# Designing a minibinder against ribulose-phosphate 3-epimerase

The target was a ribulose-phosphate 3-epimerase sequence from the Terrabacteria group, possibly one domain of this sugar-phosphate enzyme. Its site combined a largely nonpolar strand, a helix and the chain's C-terminal stretch. All structures and outcomes described here were predicted by computer, and none was measured.

Target sequence: MLLCPSMMCADYGNLRSEVQALDAAGADVFHCDVMDGSFVPNIAMGLMDIKAVRSATNKPVDCHLMIEEPSRSVNLFLDAGVDLIYIHPESERYCVKTLAAIRDGGAKAGIAINPDTSIASVEELLNEVDYVMVMTVNPGFAGQAFIEF

The starting binder, 92 residues long: MSEEEIAERNLDRAFDVIVEILRRLGFKLTDEDVEELRERLKEALREARRQGFDMVYIRIPWDELIEYLIKQNPDNVSLILRLSEEIKKKLQ

Each candidate was made from the incumbent, the best design so far, and compared with it.

## The first helix and the central strand

The candidate R13I+E86F was predicted to be harmless. In the binder's first helix, I13 kept the contact with target P115 but gave up arginine's salt bridge to D116. Position 86 lost a marginal contact with target R103, and the binder moved. The salt bridge appeared dispensable, but without a gain the starting design stayed the incumbent.

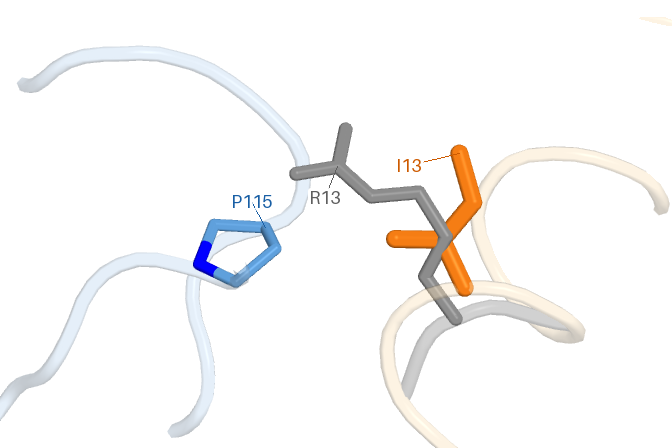
R13I near target P115, with the old binder laid onto the new pose; the old side chain is gray, the new one orange and target residues blue. The close-ups each come from a single predicted structure, whose polar contacts are dashed; the text counts only contacts that most of the models share.

Y57R+I60V was predicted to impair binding and was discarded. Both positions lay on the binder's strand, where Y57 had rested against target H31, M133, M135, Q144 and F146, and I60 against V132 and F149. The candidate could not be placed reliably. A charge among nonpolar neighbours or a smaller side chain at 60 could have been responsible.

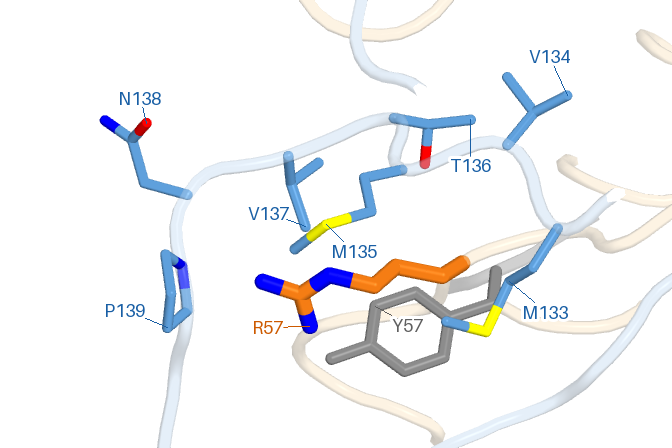
Y57R laid onto the earlier design's pose, beside target M133 through P139.

With A14I+L41S, the modelled interface deteriorated, and the edits were dropped. Binder A14 had only grazed target P115 and V134, while L41, in the second helix, had met F149. No dependable placement emerged, so crowding at 14 and lost nonpolar contact at 41 remained conjectures.

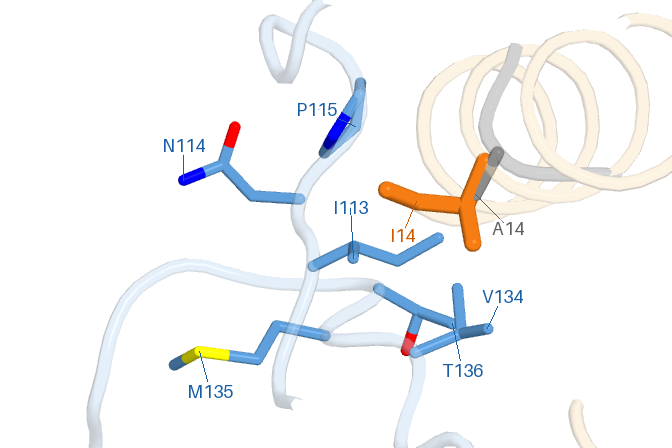
A14I laid onto the earlier design's pose, near target I113 through P115 and V134 through T136.

E20A+R59H+D63S left predicted binding about the same and was not kept. Binder A20 still touched target I119, and S63 removed a negative charge beside D130 but lost the backbone hydrogen bond there. H59 exchanged contact with target Y131 and a backbone bond to I147 for contact with M133 and a hydrogen bond to Y86. Gains and losses may have cancelled.

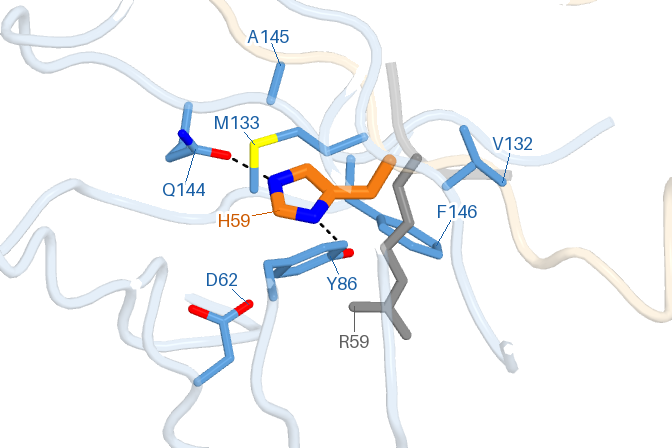
R59H among target residues including Y86, M133 and F146.

Y57M was predicted to be harmless, and the incumbent stood. Methionine retained the binder's backbone bonds to target A145 and I147 and all of tyrosine's side-chain neighbours except H31. The aromatic ring therefore seemed unnecessary.

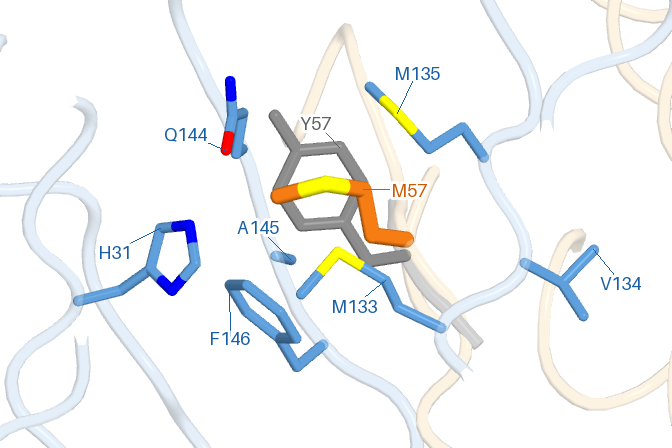
Y57M near target H31, M133, M135, Q144 and F146.

## The loop before the strand and the nearby helices

V56Q+R59V was predicted to boost binding and became the incumbent. In the binder's loop, Q56 added a backbone-to-backbone bond with target T136 and touched V137 instead of I147. V59 kept target Y131 and reached Y86, losing F146 and the bond to I147. The binder repositioned, bringing its A14 and V17 against target N114 and I113. Valine favors strands and suits aromatic neighbours, though either edit could have driven the gain.

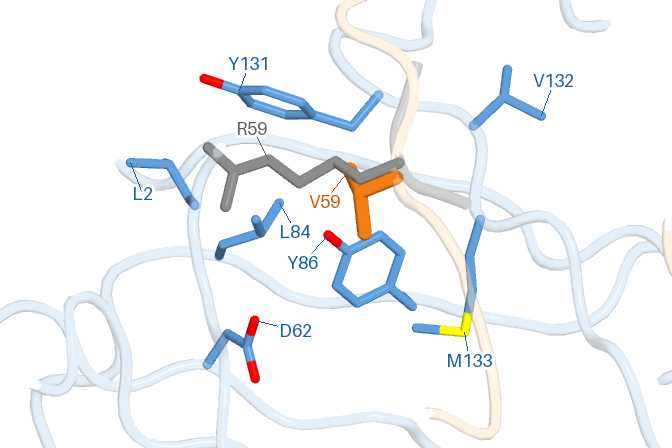
R59V near target Y86, Y131, V132 and M133.

A7I+A44W was predicted to diminish binding and was set aside. Binder I7, like alanine, scarcely reached target T136. W44 turned a faint contact with target M1 into packing against M1, A145, F146 and I147, but binder A14, V17 and E47 lost contacts. The bulky ring may have gained its partners at their expense.

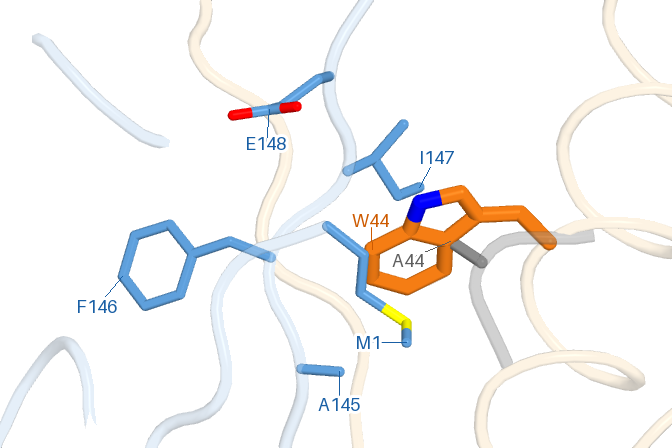
A44W beside target M1 and A145 through E148.

V17I made no appreciable difference to predicted binding and was not adopted. The longer first-helix side chain stayed against target P115 and traded I113 for T117, while binder A14 lost N114. The extra carbon apparently just redistributed the packing.

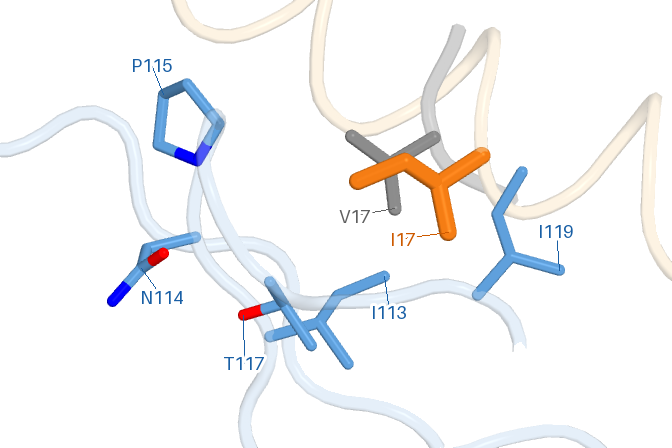
V17I near target I113, P115, T117 and I119.

The modelled interface improved with D54P+M55P+I87W, which was carried forward. Binder P54 remained peripheral, but P55 met target Q144 and A145 and formed a backbone hydrogen bond to T136, which methionine had only brushed. Neighbouring binder F53 gained target C4 and A142. W87 lost isoleucine's contacts with target E124 and N127. The prolines may have stiffened the loop in a useful shape, although no edit was tested alone.

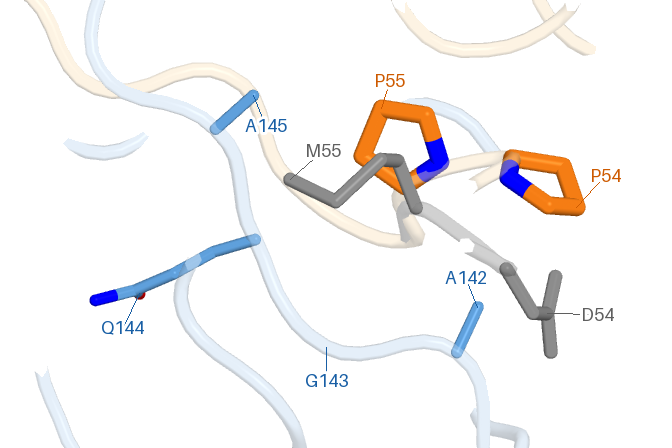
M55P and D54P beside target A142 through A145.

A7G+A48R was predicted to be very harmful and was rejected. Binder G7 lost alanine's slight contact with target T136 and V137, while R48 still met M1. The binder changed position, and its V17, I21 and F53 lost target I113, V122 and C4, respectively. Glycine may have loosened the first helix, or arginine may have needed too much room.

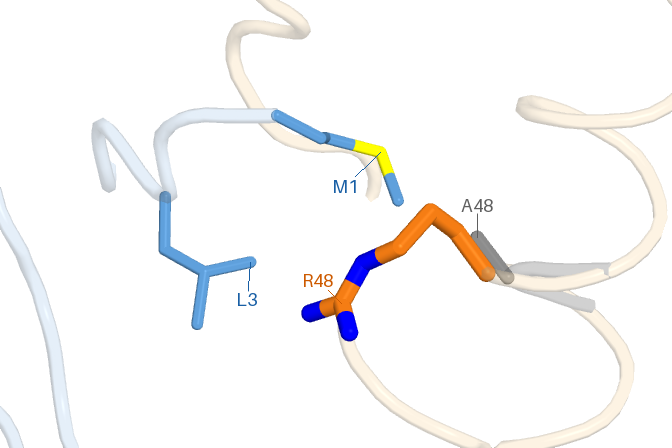
A48R near target M1 and L3, with the old binder laid onto the new pose.

## The strand and its flanking helices

Y57G was predicted to improve binding, making it the new incumbent. Tyrosine had by then been hydrogen-bonded to target H64 and lay against M133, M135 and Q144. Glycine surrendered these contacts and a backbone bond to G143, keeping the one to A145. Elsewhere, binder A14 and I18 gained target I113 and V132, and R40 bonded to the backbone of E148. Removing the side chain probably let the rest of the binder settle more favorably.

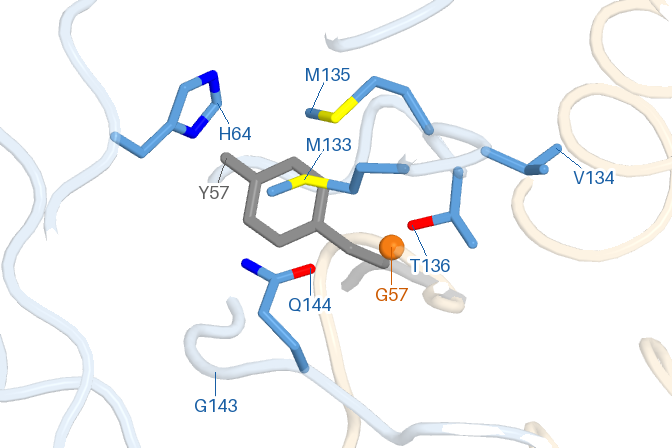
Y57G near target H64, M133, M135 and Q144.

R40A+I58M was predicted to diminish binding sharply and was dropped. Binder A40 lost arginine's bond to target E148 and its contact with F149. M58 kept the backbone bond to target V134 and added contacts with A145 and I147, yet binder A14 lost I113 and N114. The missing arginine or the longer, more flexible strand residue could have unsettled the fit.

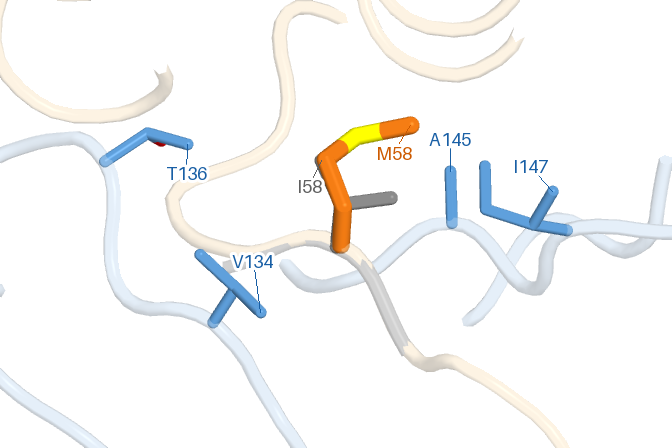
I58M among target V134, T136, A145 and I147.

L37R+V59I was predicted to be harmful, so the incumbent remained. Binder R37 kept leucine's contact with target F149 and added a hydrogen bond to its backbone. I59 lost target Y86 and Q144, and its backbone partners changed from A145 and I147 to I147 and F149. This suggested a less favorable strand pairing, and the first helix's contacts were rearranged too.

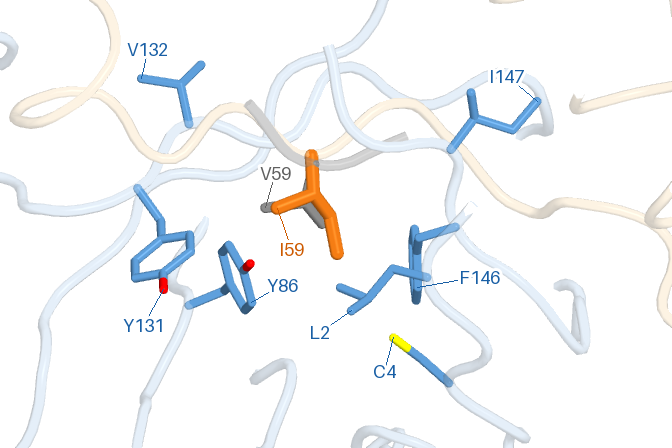
V59I near target Y86, Y131, F146 and I147.

The modelled interface deteriorated greatly with G57S+L65I, and neither edit was retained. Binder G57 had bonded to the backbone of target A145, and L65, in the third helix, had touched F149. The candidate found no trustworthy placement, leaving the cause unclear. Serine's size alone was a doubtful explanation, since earlier designs had accommodated tyrosine and methionine there.

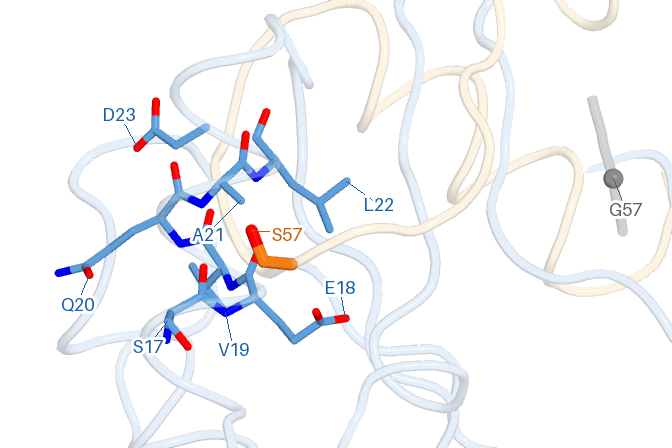
G57S laid onto the earlier design's pose, with target S17 through D23 drawn.

I21A+L65F was predicted to be helpful and was kept. Binder A21 held target V122 and traded I119 for E123, while V17 gained I119 and L22 gained L126. F65 met target F149, as leucine had, and binder R40 lost its bond to E148. Alanine may have let the helices nestle closer, and phenylalanine offered an aromatic partner for F149, but their contributions were not separated.

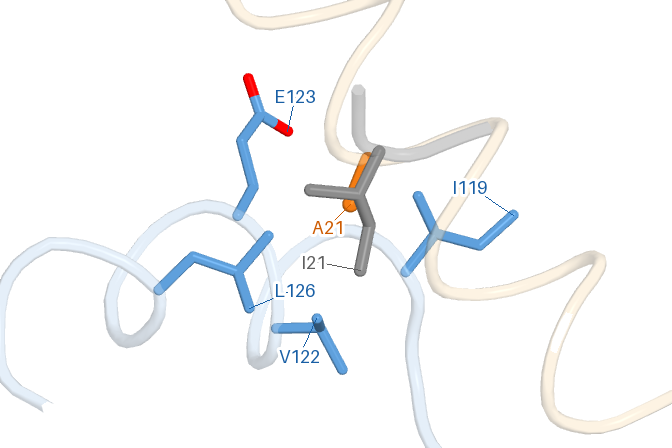
I21A beside target I119, V122, E123 and L126.

## What the target wants from a binder

That candidate was the overall best, predicted to bind far better than the start, with a confidently modelled interface. It carried I21A+D54P+M55P+V56Q+Y57G+R59V+L65F+I87W.

Final sequence: MSEEEIAERNLDRAFDVIVEALRRLGFKLTDEDVEELRERLKEALREARRQGFPPQGIVIPWDEFIEYLIKQNPDNVSLILRLSEEWKKKLQ

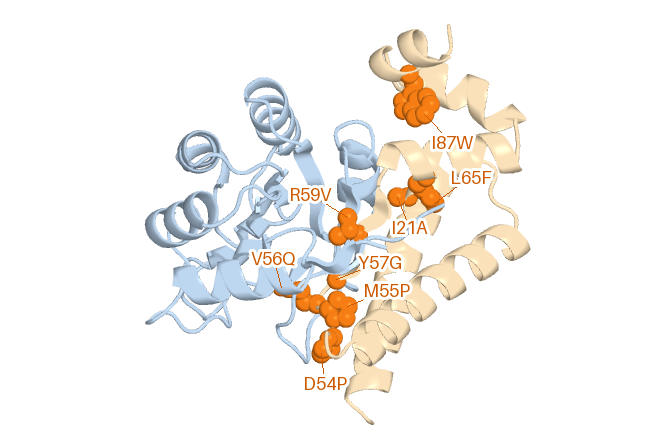
The final complex, with the target pale blue, the binder pale orange and side chains that differ from the start as orange spheres.

The predictions favored a binder strand paired with the target's backbone on both sides: binder I58 and I60 with target V134 and V132, and binder G57 and V59 with target A145 and I147. Glycine did best at 57, the only gain traced to a single edit. Compact valine at 59 lay against target Y86 and Y131, and the preceding P54, P55 and Q56 formed a loop bonded to target T136.

They also favored small or medium nonpolar residues at binder 14, 17, 18 and 21, facing target I113, P115, I119 and V122. Binder W62 covered target L126 and V132, while L37, F65 and Y68 gathered around F149. The salt bridge from binder 13 appeared optional.

Edits to treat warily, all tested only in combination, included added bulk at binder 14, 44, 48 and 59, glycine at 7, polar replacements at 37, 41 and 57, and methionine at 58. Extra contacts at one side chain were a poor guide, because the predictions often worsened when the first helix lost contacts in exchange.